An exposed β-strand poses a particular chemical problem. Its backbone offers hydrogen bonds to a partner strand, but water can satisfy these too, so a binder must also accommodate the oily and charged side chains nearby. The target here, a DUF503 domain-containing protein from Candidatus Cryosericum hinesii, presents such a strand beside an acidic helix.

Target sequence: MTIGLLVLTLMVPGSRSLKDKRSVLLPLFSRIRRSFNVSIGEVGDRDKRDQAVVAIVGVNSDKAQCNTTLLAIEHEVEAAEDLILSDFSVQFL

Starting sequence of the 88-residue minibinder: METFEVREIEGGIAFILRSGEYAAVYVKVNGFIRMVLGPAELLVPLDGRLRVDTPLTADLDRETIRALKRLRRRARRVVRRELRRRAR

In silico complex, binder last:
């Protein structure tokens, strides 16, 4: 059993309100939930209008597959045009 | 002017890709992977000591945002290639 944790720090340039930030983040979360078997949520900087800390957790019997899934998610977030991924970390519990 | 450095650190390895004012630092330490994107001066100080805990601010223009995204993508590719080379 492998539990993988991906933590992201996202900058949302041009966001001037919590509503603006959510309009960028919620579609991204929905897309990730549809595409990958993981749990995702904003866990930090919730009171900041232009920054968020996001955690993603996956479980898999195979560590290599868990890692592949988490890095694929990181790549998907990196490709999003309306945000900047400024920090990420991957670890296994 | 883009530079790529590989530096051995305690318990692992660090990769630094610098482009102009910005750098991407990728760290792999047993069981842990981290990447930080930020100002090159703060991530790779003049005395050569590596720093990985430097914040970006969200107050950036669109040209700089595009440059940072290019740097991030290049860093991923270069680091992946280097890791494969070292695994042989």

All structures and binding effects described here are computational predictions, and none was measured experimentally.

The binder's fourth strand pairs with the target's, Ile33, Met35 and Leu37 making backbone hydrogen bonds to target Val90, Phe88 and Ser86, respectively. The binder's helix reaches target Glu74, His75 and Glu78, and a loop approaches target Asp50. Each mutant of the binder is built from and compared with the baseline, the best design so far.

The first mutant combines Phe32 to Ile, Ala58 to Ser and Leu68 to Ala, and is predicted to bind far worse. Previously, strand residue Phe32 lay against target Ser89 and loop residue Ala58 against target Asp50, while helical Leu68 had no lasting partner. The mutant cannot be placed reliably on the target, so no single mutation can be blamed.

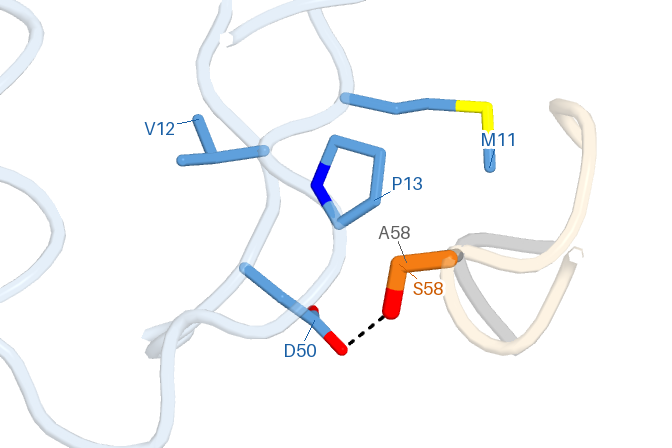
Ala58 to Ser near target Met11, Pro13 and Asp50, with the old side chain gray, the new one orange and target residues blue. Here and below, any dashes link polar atoms that lie close in one sampled model; the discussion ignores those that don't recur across predictions.

With Leu42 to Pro and Arg72 to Gln, the modelled interface improves. Loop position 42 stays clear of the target. In the helix, Arg72 formed salt bridges with target Glu74 and Glu78; glutamine gives these up but still rests against Glu78 and hydrogen-bonds to the backbone of target Leu85. Binder Met35 also gains contact with target Leu85 and Asp87. A neutral amide may suit this spot, though the proline could contribute. Both mutations enter the baseline.

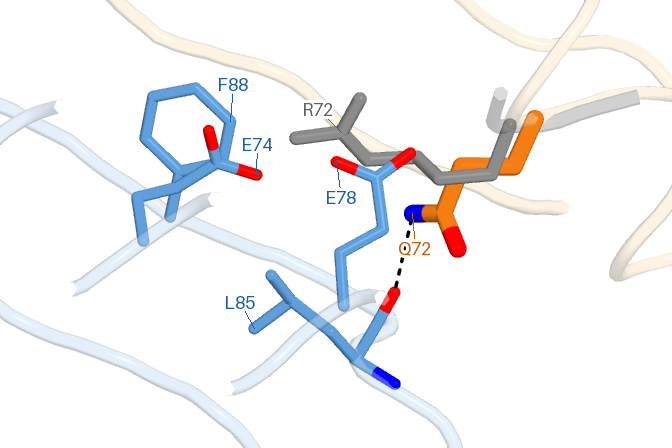
Arg72 to Gln beside target Glu74, Glu78, Leu85 and Phe88.

Changing Leu37 to Tyr and Leu56 to Lys makes the modelled interface deteriorate sharply. Tyrosine keeps the strand's contacts with target Ser86 and adds a hydrogen bond to target Glu78, but lysine only grazes target Met11, against which loop residue Leu56 had settled. Binder Tyr26 loses target Phe88, and Met35 loses its newly gained contacts. The added hydrogen bond apparently cannot repay the lost packing.

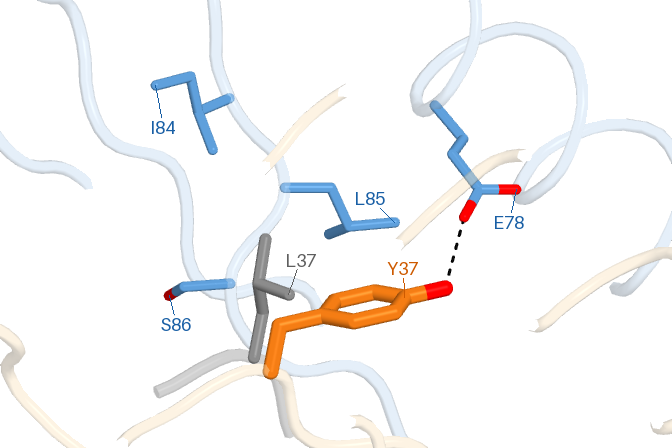
Leu37 to Tyr near target Glu78, Ile84, Leu85 and Ser86.

Leu37 to Thr together with Leu56 to Phe is also predicted to bind much worse. The shorter threonine retains the backbone bond to target Ser86 but no longer nestles against it, while phenylalanine touches both Ser86 and target Met11. Binder Tyr26 and Met35 suffer the same losses as before, suggesting that changes here disturb packing farther along the sheet.

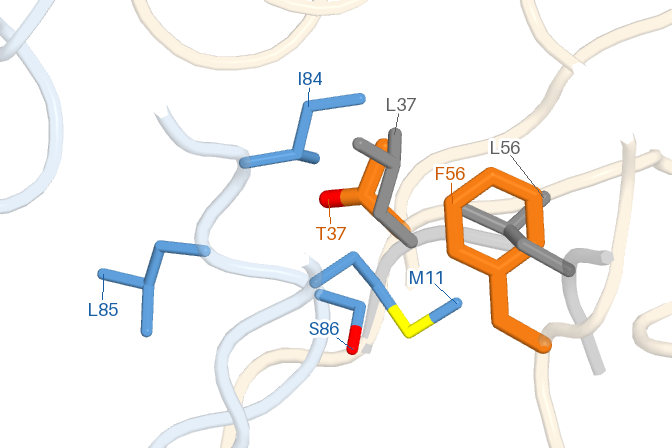
Leu56 to Phe and Leu37 to Thr, with target Met11, Ile84, Leu85 and Ser86.

Val52 to Ala leaves predicted binding essentially unchanged. Neither side chain at this loop position holds a persistent contact, and binder Met35 slips away from target Asp87 at no evident cost. The baseline keeps valine.

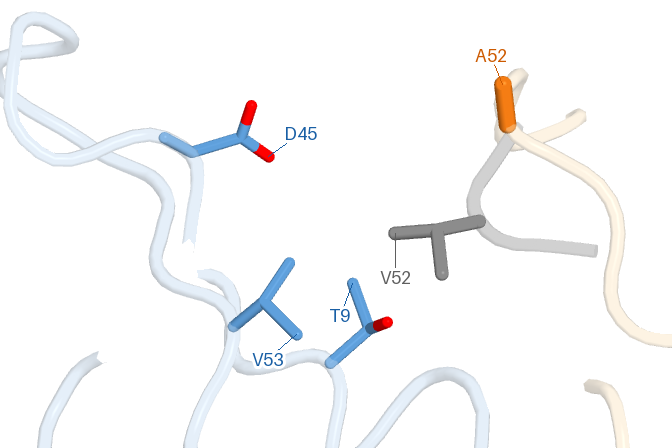
Val52 to Ala, with target Thr9, Asp45 and Val53.

After Phe32 to Val, the modelled interface is about as good as before. The ring spanned target Ser89 and Gln91, whereas valine reaches only Gln91. An aromatic group seems dispensable over these polar residues, but the mutation offers no advantage and is not kept.

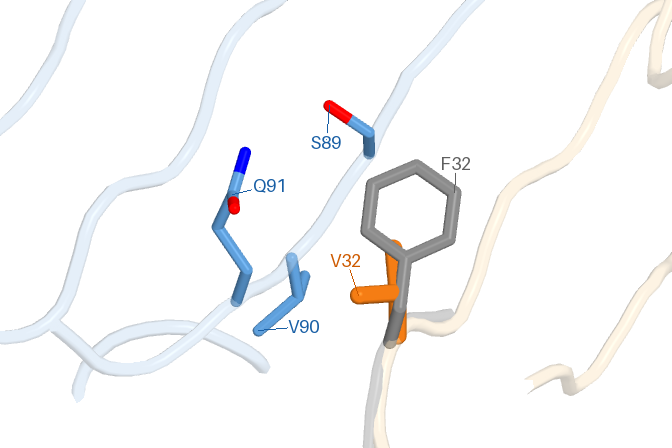
Phe32 to Val opposite target Ser89, Val90 and Gln91.

The Ile33 to Leu mutant is predicted to bind better. Both residues make the backbone hydrogen bond to target Val90, but leucine also presses against target Phe88. The two are isomers, and moving the branch one carbon farther from the backbone probably lets the side chain meet the aromatic ring. Leu33 joins the baseline.

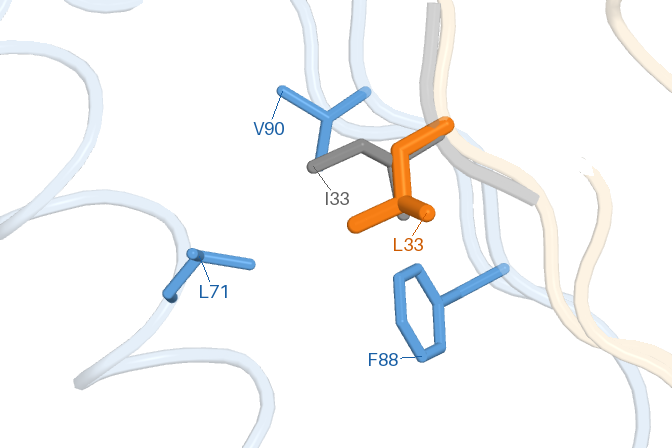
Ile33 to Leu beside target Leu71, Phe88 and Val90.

When Leu56 to Arg is paired with Arg73 to Met, the modelled interface deteriorates. Leucine's contact with target Met11 disappears, as does helical Arg73's faint contact with target Glu78. Binder Thr57 takes over at Met11, but Ala58 leaves target Asp50. A charged side chain may be a poor substitute for leucine in this loop, although the mutations are not separated.

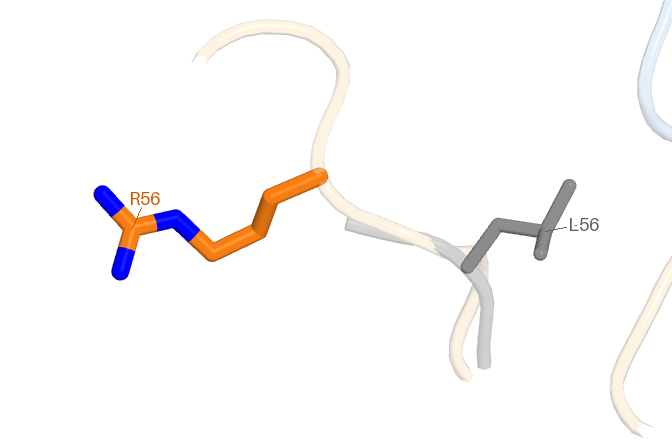
Leu56 to Arg, with the old binder laid onto the new pose and no target residue close enough to draw.

Arg34 to Glu gives a mutant predicted to bind worse. This strand position still touches target Ser89, but its salt bridge to target Asp87 is gone, and binder Phe32 loses Ser89. Placing one carboxylate near another likely turns attraction into repulsion.

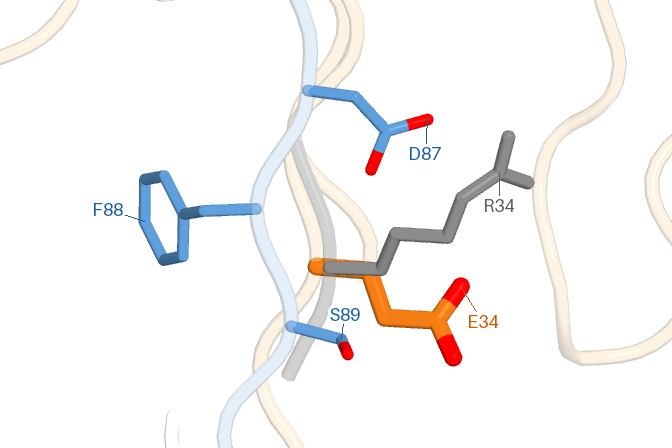
Arg34 to Glu opposite target Asp87, Phe88 and Ser89.

A large deterioration of the modelled interface follows Met35 to Ile with Thr54 to Arg. Flexible methionine reached target Leu85, Asp87 and Phe88; the stiffer isoleucine keeps only its contacts with Phe88. In the loop, arginine abandons threonine's contact with target Met11. Binder Tyr26 also loses target Phe88, and Phe32 loses target Ser89. Either mutation could lie behind this thinner packing.

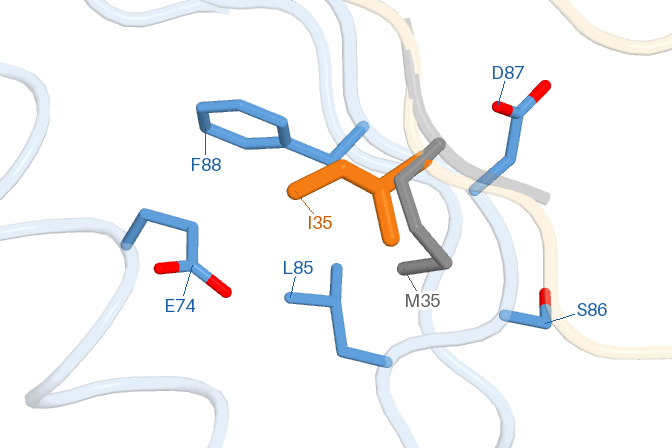
Met35 to Ile among target Glu74, Leu85, Asp87 and Phe88.

Thr57 to Pro makes no appreciable difference to predicted binding. Both residues merely brush target Met11, and although binder Ala58 loses target Asp50, the loop appears to tolerate proline's rigidity. Threonine stays.

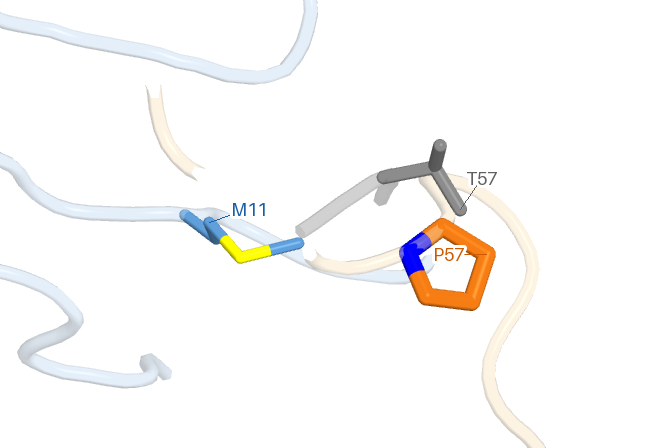
Thr57 to Pro near target Met11.

The combination of Phe32 to Ile, Val52 to Leu and Pro55 to Arg improves the modelled interface. Isoleucine keeps target Gln91 and releases target Ser89. In the loop, Leu52 skims target Asp87, where valine skimmed it and target Thr9, while Arg55 comes lightly against target Thr9 and Gln51, which proline did not reach. These slight contacts do not explain the gain. All three mutations are carried forward.

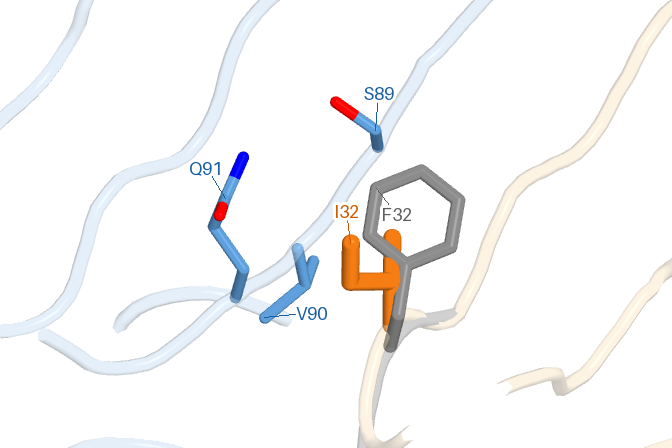
Phe32 to Ile opposite target Ser89, Val90 and Gln91.

With Leu71 to Val in its helix, the binder is predicted to bind worse. Neither residue holds on to the target, and the only new contact is between binder Leu56 and target Met11. The cause may lie within the binder, since valine is smaller and less favorable in helices.

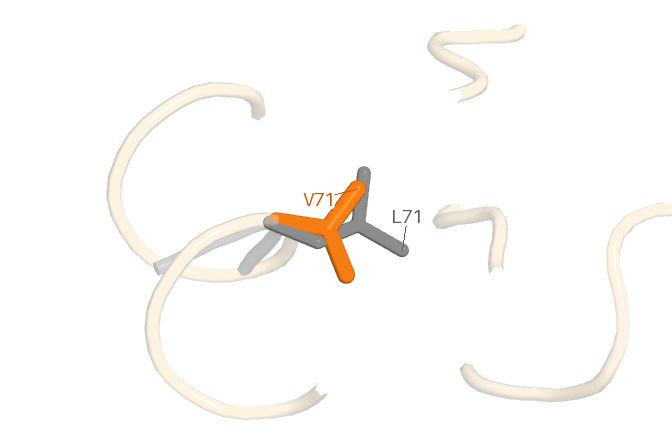
Binder Leu71 to Val, with no target residue close enough to draw.

Introducing Leu37 to Ala, Ala58 to Arg and Lys69 to Ser makes the modelled interface deteriorate severely. Leu37 had covered target Ser86, Ala58 had fitted against target Met11 and Asp50, and helical Lys69 had hydrogen-bonded to the backbone of target Glu78, Ala80 and Leu83. No dependable binding arrangement emerges. Lost packing, crowding by arginine and serine's short reach are all plausible causes.

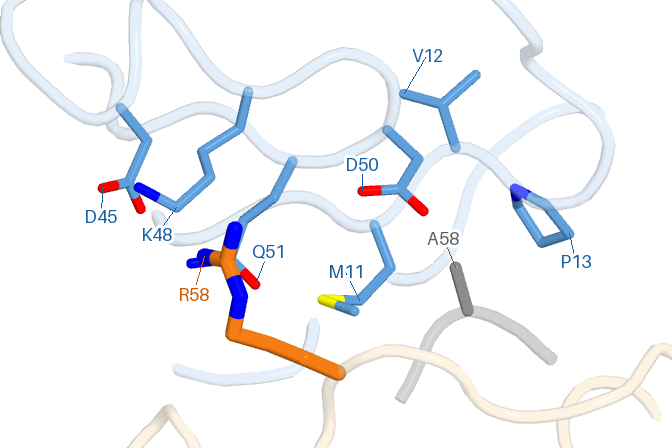
Ala58 to Arg, laid onto the earlier design's pose, near target Met11, Pro13, Asp50 and Gln51.

The mutant carrying Leu33 to Ile and Leu68 to Phe is predicted to bind far worse. Isoleucine preserves the bond to target Val90 but loses target Phe88, undoing the earlier gain. Phe68, like leucine, scarcely meets target Ile84, and binder Arg76 loses its hydrogen bond to target His75. The bulky ring may add to the damage by displacing the helix.

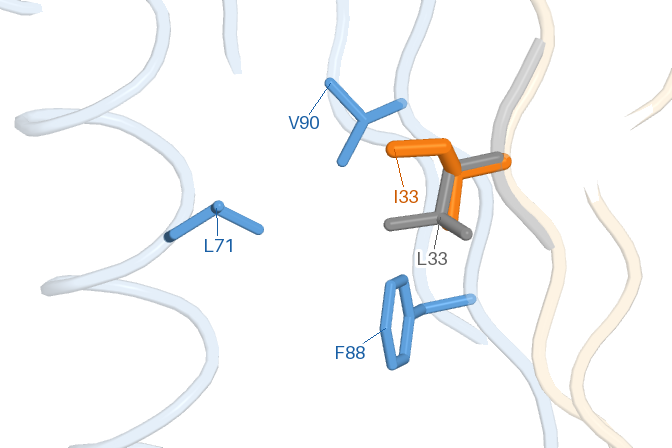
Leu33 to Ile beside target Leu71, Phe88 and Val90.

Ala58 to Ser, this time alone, causes the modelled interface to deteriorate. Serine adds a hydrogen bond to target Asp50 but gives up alanine's contact with target Met11. A methyl group against methionine may be worth more than a polar bond that must compete with water.

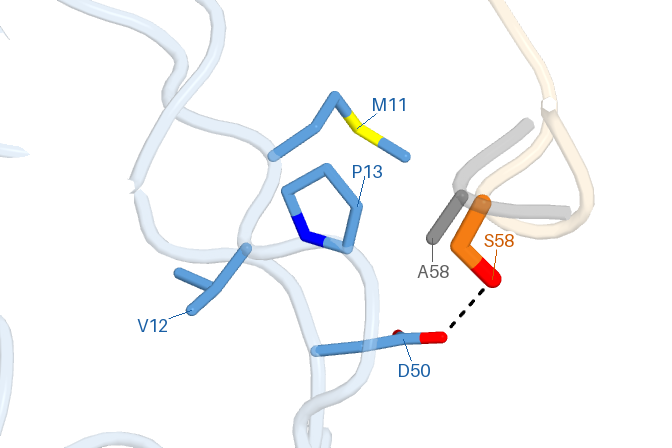
Ala58 to Ser near target Met11, Val12, Pro13 and Asp50.

Leu56 to Gln with Gln72 to Arg is predicted to bind considerably worse. Position 56 loses the contact leucine now makes with target Ser86. Arg72 regains a salt bridge to target Glu74 but forfeits the backbone bond to target Leu85, and binder Lys69 and Arg76 lose hydrogen bonds to target Glu78 and His75, respectively. New contacts from binder Thr54 and Arg73 evidently do not compensate.

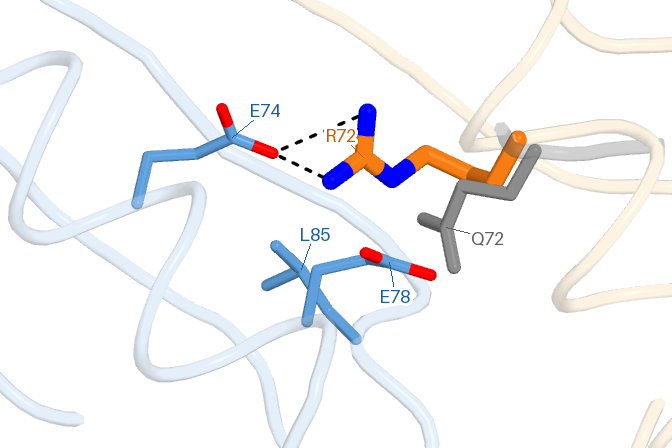
Gln72 to Arg beside target Glu74, Glu78 and Leu85.

Shortening Gln72 to Asn yields a mutant predicted to bind worse. Asparagine still touches target Glu78 and bonds to the backbone of target Leu85, so the contacts do not account for the result. Poorer bond geometry or asparagine's weaker preference for helices might.

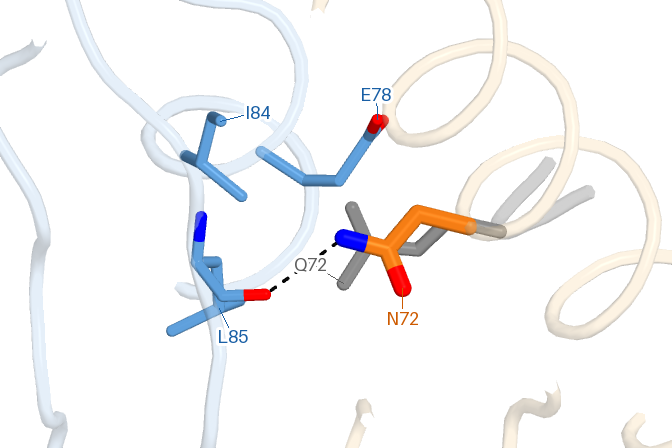
Gln72 to Asn beside target Glu78, Ile84 and Leu85.

With Val36 to Tyr, the modelled interface deteriorates. Both side chains at this strand position only graze target Ser86 and Asp87. Binder Thr54 and Leu56 gain contact with target Met11, and Thr54 hydrogen-bonds to Ser86, leaving the loss without an obvious explanation. Valine remains.

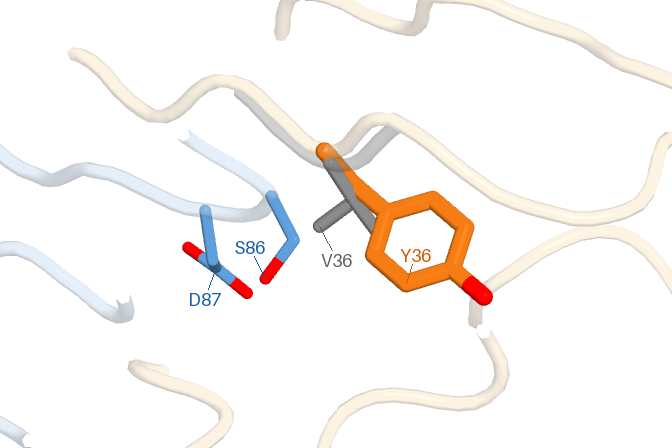
Val36 to Tyr opposite target Ser86 and Asp87.

The best design overall is therefore the baseline carrying Phe32 to Ile, Ile33 to Leu, Leu42 to Pro, Val52 to Leu, Pro55 to Arg and Arg72 to Gln. It is predicted to bind far better than the starting design, with a confidently modelled interface.

Final sequence: METFEVREIEGGIAFILRSGEYAAVYVKVNGILRMVLGPAEPLVPLDGRLRLDTRLTADLDRETIRALKRLQRRARRVVRRELRRRAR

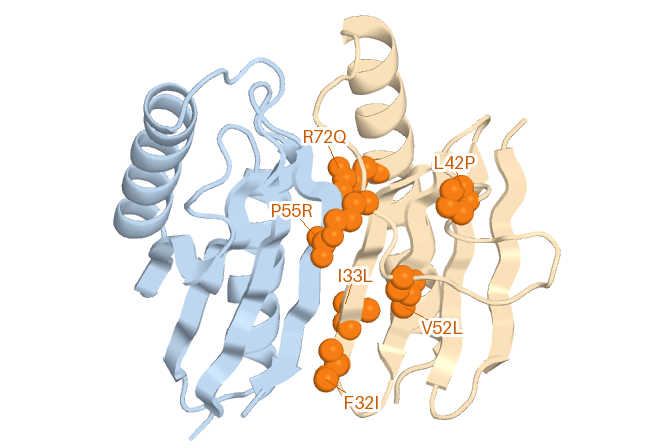
The whole final complex, with the target pale blue, the binder pale orange and side chains that differ from the start as orange spheres.

For this target, the predictions favor a paired strand, hydrogen-bonded through binder positions 33, 35 and 37, with well-shaped hydrophobic side chains. Leu33, Met35 and Tyr26 gather around target Phe88, Leu37 covers target Ser86, and a positive charge at 34 meets target Asp87. Position 32 needs no aromatic ring. In the loop, the preference is for leucine at 56 and a small nonpolar residue at 58, against target Met11 and Asp50. Along the helix, Ile65 meets target Pro13 and Ile84, Lys69 and Gln72 bond to the target's backbone, and Arg76 engages its acidic side chains.

The predictions disfavor isoleucine at binder position 33, glutamate at 34, tyrosine at 36, serine at 58, valine at 71 and asparagine at 72. Replacing Met35, Leu37, Leu56 or Lys69 also looks risky, although these were changed only alongside other residues. Above all, they discourage trading close nonpolar packing for an extra hydrogen bond.